# Nanobody design against a Thermoplasmata DUF2175 protein

Target, a DUF2175 domain-containing protein from Thermoplasmata: MEYKCYICKKAFRSGEKFTFTKEGSVHLDCFVSDKRLKIEENKIEKLRTLSLILDYELTYLVELLNIKPEDDESKEITRQKIKELEKASGETTKMIYEL

Starting nanobody (VHH), numbered sequentially along the chain: QVQLQESGGGLVQAGDSLRLSCTTSGSTFDILIVGWFRQAPGEEREFGASIAFNGFTYYADSVKGRFTISRDNAKNTVYLQMNSLKAEDTAVYYCAAISWRSISNPDGFDYWGQGTQVTVSS

In silico complex, binder last:
């Protein structure tokens, strides 16, 4: 199984934002740009809003991964927040995919 | 720093079901993808199924429809439910993971469990 963007076919670099859909792994920008080309004009504002939300969710998730908590209680707090963002970003990804 | 432990393997008869578990420990919040691979005697290790951090799942054609990957967020555990088992499913099953830091290497899973034997008798 290869983890390359299914739109541009390029590997991911450190710091790039990406998500997963039923088609595989994809850069955030590639995912949104491809969807923008395919959707009805009356859905463009919804796409814009959802892509901003996903961008924030993925940004926050990456920042949480960098906290590196040192005791068990702080590790559990961080893990729970990461899991919440993983779920939220998956839901936002699905909403964009189904537009 | 991620450790993976498989469990649930064993000897079963064709047509039976079996559920494998993969429990992760260590830096568990750094995990991007967890997958299941298998290796039959004399064969190369092959991809079975995987689940990404956001919940999307992927299956090899050879197991699609019979196997289901899932996870329990509270237990740091990924499951492989194997239904309608066949003799050709006999293999050592490995849990593997990709970390967020290793996604730029598209060829490899960084962390591997020791494997659990599944034997399906005819």
């Amino acid at each position: 199984m290869e983890y390359k963007c299914y739109i541009c076919k390029k590997a991911f670099r450190s710091g790039e934002k990406f998500t997963f859909t039923k088609e595989g792994s994809v850069h955030l920008d590639c995912f949104v740009s491809d969807k923008r080309l395919k959707i009805e004009e009356n859905k463009i504002e919804k796409l814009r809003t959802l892509s901003l939300i996903l961008d924030y969710e993925l940004t926050y998730l990456v920042e949480l991964l960098n906290i590196k908590p040192e005791d068990d209680e702080s590790k559990e707090i961080t893990r729970q927040k990461i899991k919440e963002l993983e779920k939220a970003s998956g839901e936002t990804t699905k909403m964009i995919y189904e537009l | 720093q991620v450790q993976l432990q498989e469990s649930g393997g064993g000897l079963v008869q064709a047509g039976d079901s079996l559920r494998l578990s993969c429990t992760t420990s260590g830096s568990t919040f750094d995990i991007l993808i967890v997958g299941w691979f298998r290796q039959a005697p004399g064969e190369e290790r092959e991809f079975g199924a995987s689940i990404a951090f956001n919940g999307f799942t992927y299956y090899a054609d050879s197991v699609k429809g019979r196997f289901t990957i899932s996870r329990d967020n509270a237990k740091n555990t990924v499951y492989l439910q194997m239904n309608s088992l066949k003799a050709e499913d006999t293999a050592v099953y490995y849990c593997a993971a990709i970390s967020w830091r290793s996604i730029s290497n598209p060829d490899g899973f960084d962390y591997w469990g020791q494997g659990t034997q599944v034997t399906v008798s005819s």

All structures and binding outcomes here were predicted from computed models of the interface, not measured.

## CDR2 and CDR1 around target Phe20 and Arg79

Trial 1 combined A52L and F53E in the binder's CDR2. Both original residues lay against target Phe20, and Phe53 also touched target Leu58, Leu61 and Glu86. The predicted affinity conferred by the pair trailed far behind that of the starting design, which remained the reference. The variant could not be placed reliably on the target. Crowding at position 52 or a charge among hydrophobic side chains could have been responsible.

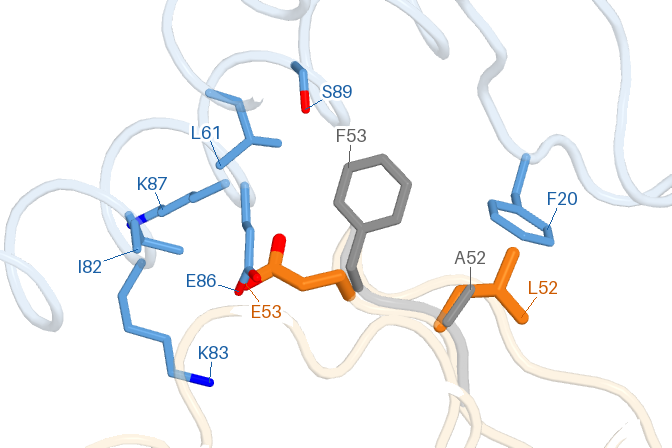
A52L and F53E laid onto the earlier pose near target Phe20, Leu61 and Glu86, with old side chains gray, new ones orange and target residues blue. In every panel, a dashed line is a polar contact in that particular model; the text counts only contacts that most of the models share.

Trial 2 paired F29L in CDR1 with S104E in CDR3. Phe29 had rested on target Pro69 and Ile82, while Ser104 only grazed target Phe12. With both replacements, engagement was predicted to be enhanced, and this design became the reference. Leu29 contacted target Arg79 and Ile82. Glu104 reached target Arg13 and Ser14, forming a hydrogen bond to the latter's backbone. A longer, acidic side chain beside an arginine plausibly helped, but neither replacement was tested alone.

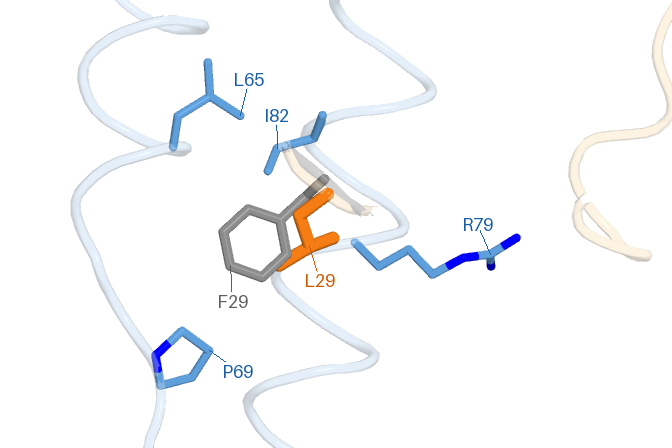
F29L beside target Pro69, Arg79 and Ile82.

Trial 3 made I33G in CDR1 and S50M in CDR2. Ile33 had sat against target Tyr3 and Phe20, whereas Ser50 had no consistent partner. Predicted binding suffered greatly, and the pair was dropped. No dependable pose emerged. Glycine may have removed the hydrophobic support for two target rings, although the added bulk of methionine could also have contributed.

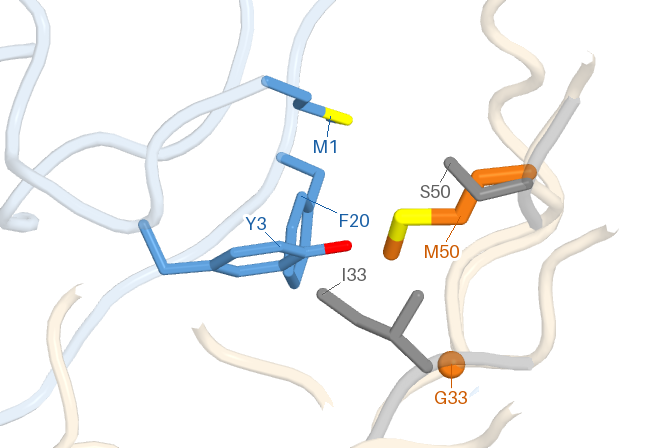
I33G and S50M near target Met1, Tyr3 and Phe20.

Trial 4 introduced F53K, replacing the ring that touched target Phe20, Leu58, Leu61 and Glu86. Carrying it, the binder was predicted to bind far worse than the reference, and its placement was uncertain. Lysine could in principle pair with target Glu86, but that apparently did not make up for losing an aromatic ring in a mostly nonpolar site.

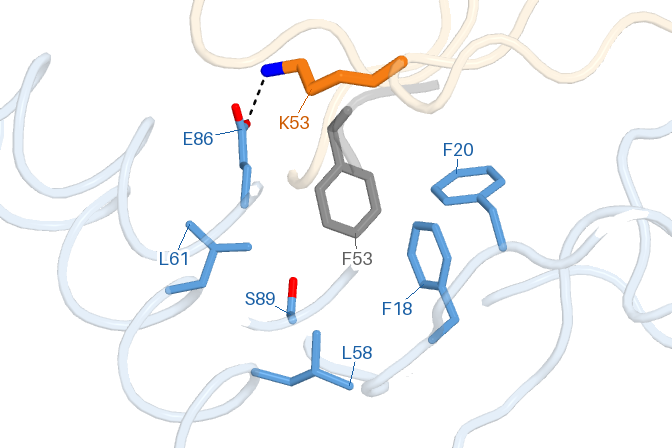
F53K among target Phe20, Leu58, Leu61 and Glu86.

Trial 5 tested L29D, where the binder's leucine contacted target Arg79 and Ile82. The prediction classed it as affinity-enhancing, and it joined the reference. Asp29 kept both neighbors, and binder Phe109 gained a contact with target Tyr3. A negative charge probably suited the surroundings of Arg79, although this model showed no salt bridge between them.

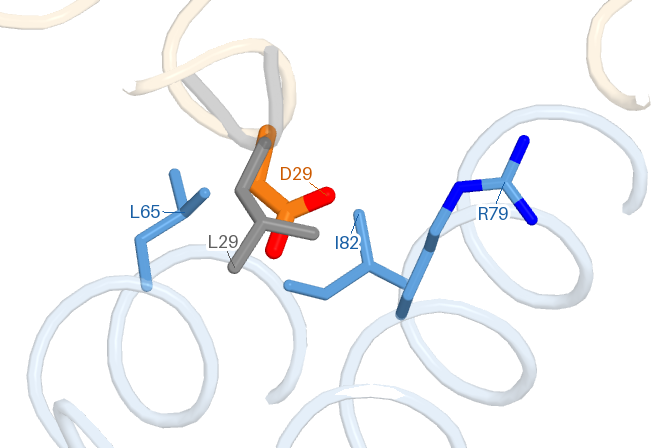
L29D beside target Leu65, Arg79 and Ile82.

## Along target residues 20–24 and the Leu61 helix

Trial 6 made Y58R in CDR2. Tyr58 had touched target Phe20 and Gly24 and formed a hydrogen bond to the backbone of target Thr21. The computed affinity roughly equaled that of the reference, so tyrosine stayed. Arg58 lay along target Lys22 and Gly24, suggesting that alternative packing could offset the lost ring and hydrogen bond.

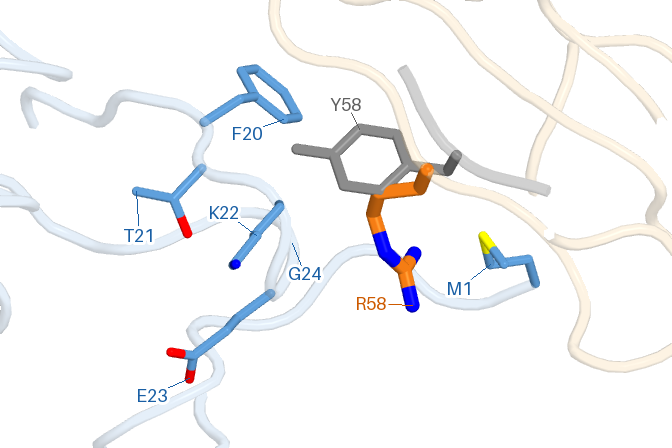
Y58R near target Phe20, Thr21, Lys22 and Gly24.

Trial 7 introduced D30R in CDR1, where Asp30 only brushed target Leu65. On taking this replacement, the binder was expected to engage far more weakly than the reference. Arg30 reached target Leu61 and Leu65, while binder Asp29 lost its contact with target Ile82. The added packing may have come at the cost of pressing a charge against leucines and shifting the loop.

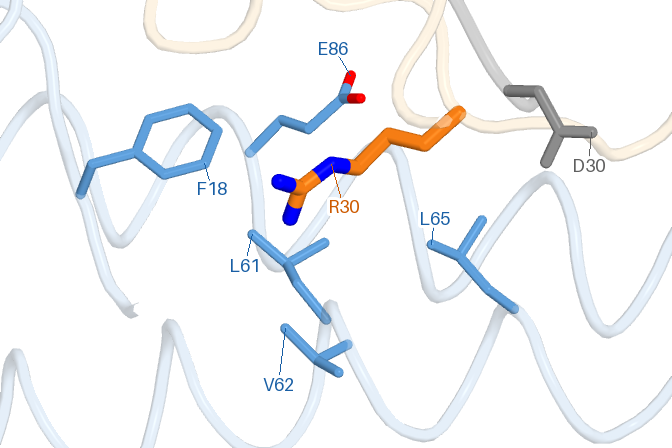
D30R near target Leu61, Val62 and Leu65.

Trial 8 tested F53R at the CDR2 contact with target Phe20, Leu58, Leu61 and Glu86. Modeled binding suffered heavily relative to the reference, and no trustworthy pose was found. Arginine's flat end can stack on a ring, but its charge probably made it a poor substitute for phenylalanine beside the leucines.

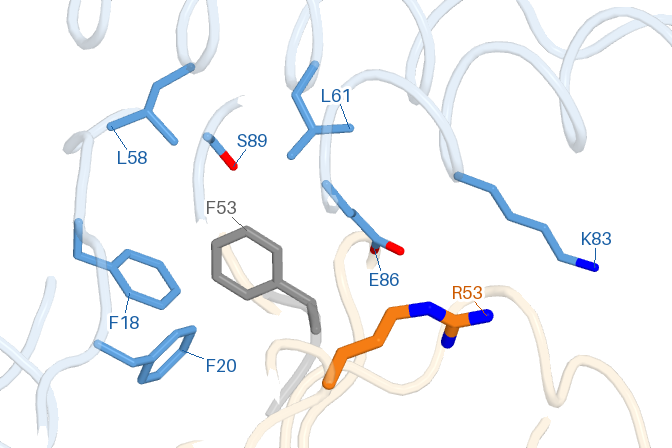
F53R among target Phe20, Leu58, Leu61 and Glu86.

Trial 9 combined S50W in CDR2 with D107L in CDR3. In the reference, Ser50 lightly touched target Tyr3, and Asp107 just reached target Met1. Carrying both replacements, the binder was predicted to bind much like the reference, and neither was kept. Trp50 settled against target Met1, Phe20 and Gly24, while Leu107 found no lasting partner.

Elsewhere, binder Asp29 gained a salt bridge to target Arg79, and binder Trp100 reached target Val62. Binder Tyr58 picked up target Glu23 but lost its Phe20 contact and Thr21 hydrogen bond, and binder Phe109 left target Tyr3. The gains and losses may have canceled out.

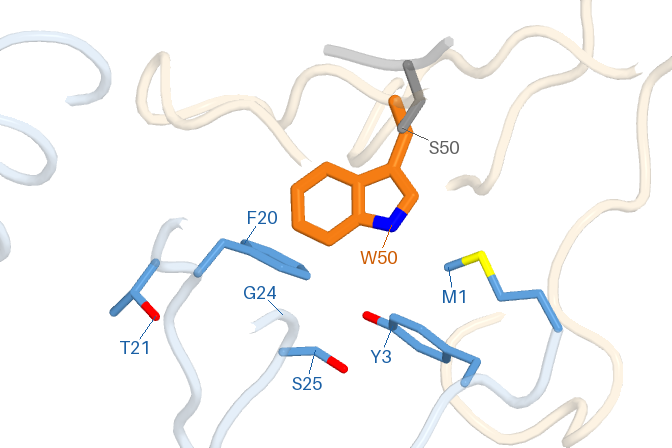
S50W beside target Met1, Tyr3, Phe20 and Gly24.

Trial 10 made I31V in CDR1, shortening a side chain that only skimmed target Glu86. It was classed as about neutral for predicted affinity and was not carried forward. Val31 made the same marginal contact, so the missing carbon had probably contributed little.

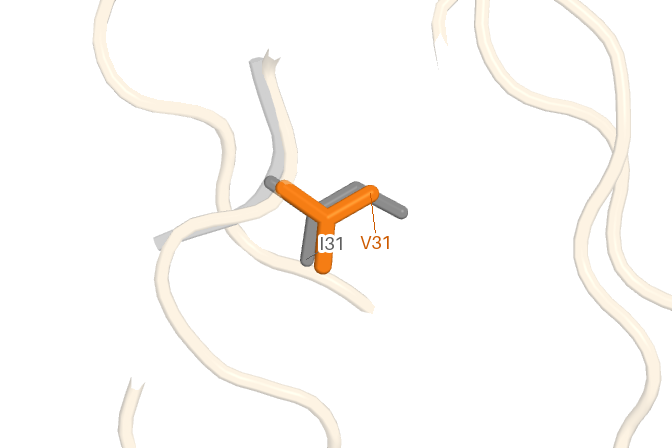
I31V, with no target residue close enough to be drawn.

## The loops around target Phe18 and Phe20

Trial 11 paired D30F in CDR1 with W100I in CDR3. Asp30 had scarcely touched target Leu65, whereas Trp100 spanned target Phe18, Leu61 and Leu65. The predicted affinity fell far below that of the reference. Phe30 contacted target Leu61, Leu65 and Glu86, but Ile100 only grazed target Val62. Binder Asp29 and Leu32 also lost target Ile82 and Phe20, respectively. Removing the broad tryptophan ring was a plausible cause, as was bulk at position 30, since D30R had cost Asp29 the same contact.

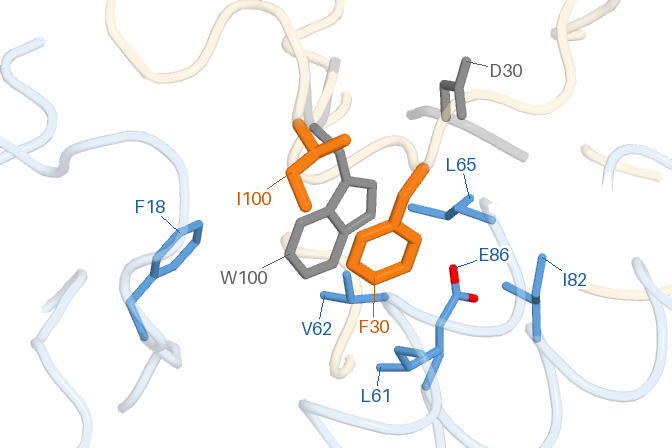
D30F and W100I near target Phe18, Leu61, Val62, Leu65 and Glu86.

Trial 12 applied F53K to the current reference, in which Phe53 still met target Phe20, Leu58, Leu61 and Glu86. Engagement was predicted to be severely impaired, with no reliable pose. As in trial 4, the site appeared to need its nonpolar ring, even with Asp29 now in the binder.

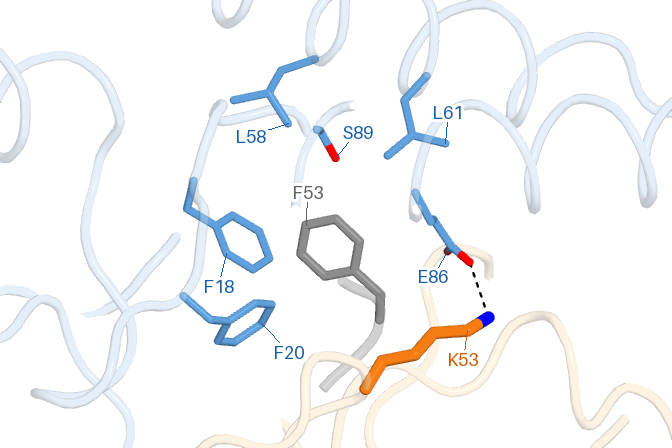
F53K near target Phe18, Phe20, Leu58, Leu61 and Glu86.

Trial 13 combined L32Y in CDR1 with Y58N in CDR2. Leu32 had lain against target Phe18 and Phe20, and Tyr58 had engaged target Phe20, Gly24 and the Thr21 backbone. Computed binding suffered sharply, and the reference stood. The binder adopted a different pose, with Tyr32 on target Arg36 and Asn58 lacking a consistent contact. Changing two partners of Phe20 at once may have undermined the original fit, but their effects could not be separated.

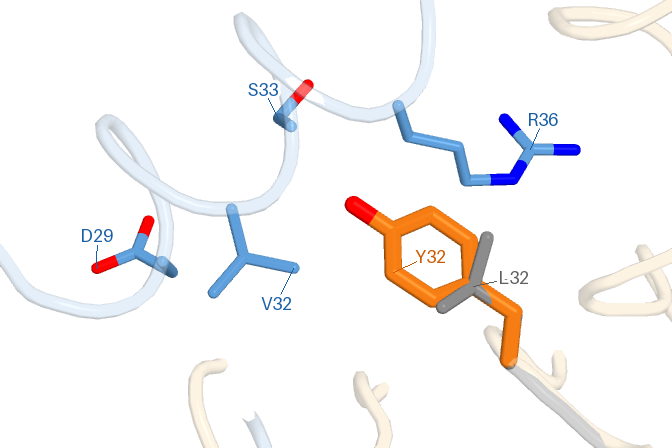
L32Y, with the old binder laid onto the new pose, near target Asp29, Val32, Ser33 and Arg36.

Trial 14 introduced I103Y in CDR3, where isoleucine nestled against target Phe12 and Phe18. Carrying it, the binder was expected to bind far worse than the reference. The model gave no convincing pose from which to read contacts. A larger, rigid ring with a polar tip may not have fitted beside the two phenylalanines.

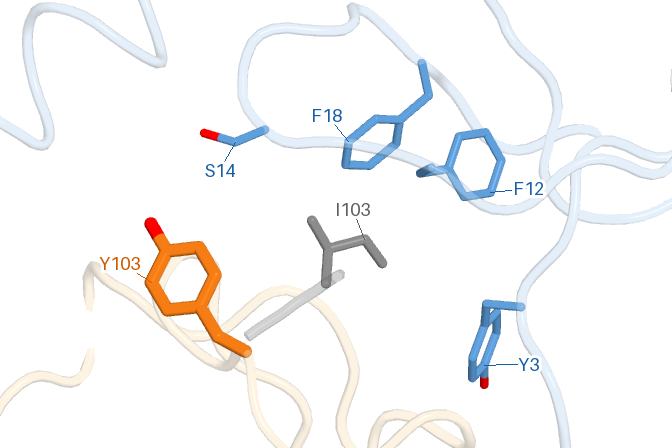
I103Y laid onto the earlier pose near target Tyr3, Phe12, Ser14 and Phe18.

## CDR3 at the target's N terminus and CDR2 at Phe20

Trial 15 made I98K at a CDR3 position touching target Tyr3. The prediction classed it as affinity-enhancing, and the variant became the reference. Lys98 retained the Tyr3 contact. Binder Pro106 gained a backbone-to-backbone hydrogen bond with target Tyr3 and packing against target Lys4, while binder Asp107 came near the like-charged target Glu2. CDR3 seemingly settled closer to the target's N terminus, gaining enough to outweigh any repulsion.

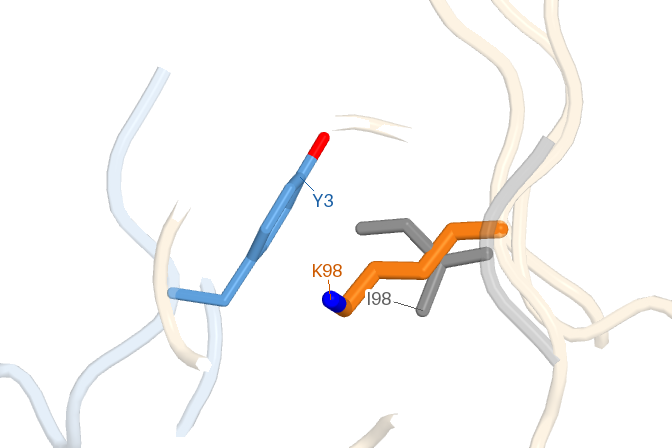
I98K beside target Tyr3.

Trial 16 tested P106Y, replacing the proline that lay against target Tyr3 and Lys4 and shared that backbone hydrogen bond. The predicted affinity trailed that of the reference, so proline stayed. Tyr106 kept these interactions and added target Glu2 and Ala11, so the contacts did not explain the decline. Proline's rigidity may have helped to shape the loop.

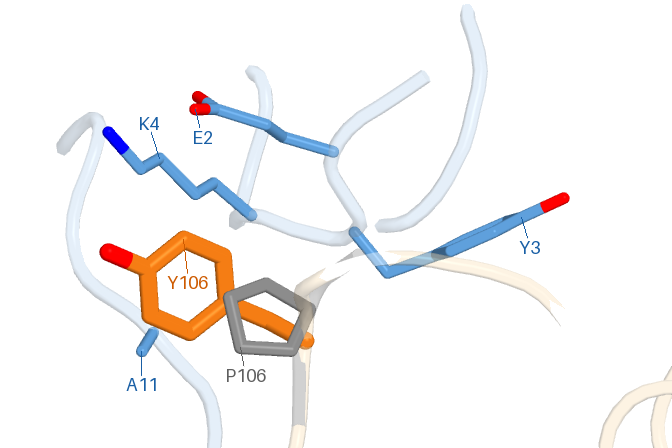
P106Y near target Glu2, Tyr3, Lys4 and Ala11.

Trial 17 made F53E alone, at the ring contacting target Phe20, Leu58, Leu61 and Glu86. Engagement was predicted to be greatly impaired relative to the reference, and the pose was unresolved. Glutamate was thus damaging without A52L. Together with the lysine and arginine results, this suggested that the site tolerated neither charge in place of the ring.

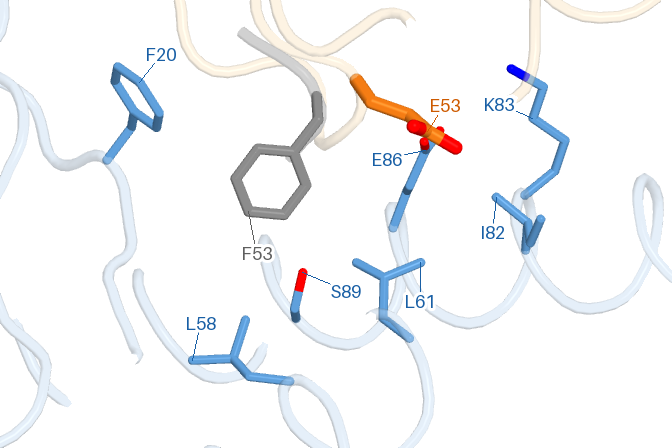
F53E laid onto the earlier pose near target Phe20, Leu58, Leu61 and Glu86.

## The interface as a whole

The best design came from trial 15 and differed from the start by F29D, I98K and S104E. It was predicted to bind far better than the starting nanobody, through a confidently modeled interface.

Final sequence: QVQLQESGGGLVQAGDSLRLSCTTSGSTDDILIVGWFRQAPGEEREFGASIAFNGFTYYADSVKGRFTISRDNAKNTVYLQMNSLKAEDTAVYYCAAKSWRSIENPDGFDYWGQGTQVTVSS

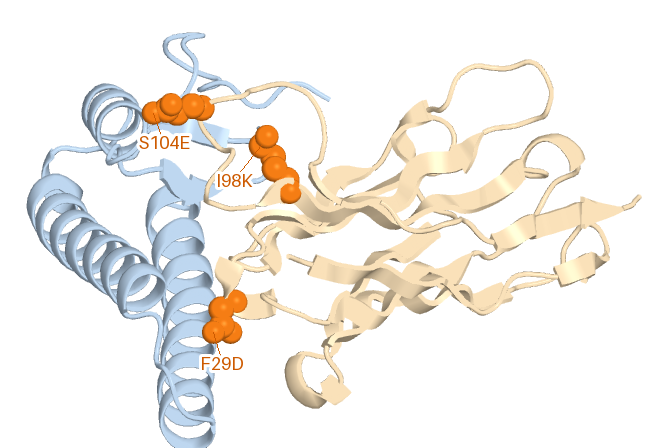
The whole final complex, with the target pale blue, the binder pale orange and the side chains changed by F29D, I98K and S104E as orange spheres.

The predictions favored a hydrophobic center over target Phe18, Phe20 and the nearby helical leucines. Binder Phe53 had the clearest support, and isoleucine was much preferred to tyrosine at position 103. The aliphatic Leu32 and Ile33, small Ala52 and aromatic Trp100 also belonged to this center, although each was changed only alongside another residue. Binder Asn54, Asn73 and Asn76 supplied hydrogen bonds and Phe56 added packing, but none was varied.

Around that center, the models favored well-placed charged residues: Asp29 beside target Arg79, Lys98 against target Tyr3 and, with less direct evidence, Glu104 by target Arg13 and Ser14. Proline was preferred to tyrosine at binder position 106. I31V, Y58R and the S50W and D107L pair were tolerated without benefit.

The predictions argued against a charge of either sign at binder position 53, against stripping side chains from the hydrophobic center, and probably against bulk at position 30. Extra contacts alone were a poor guide, since D30R and P106Y both added them while lowering predicted affinity.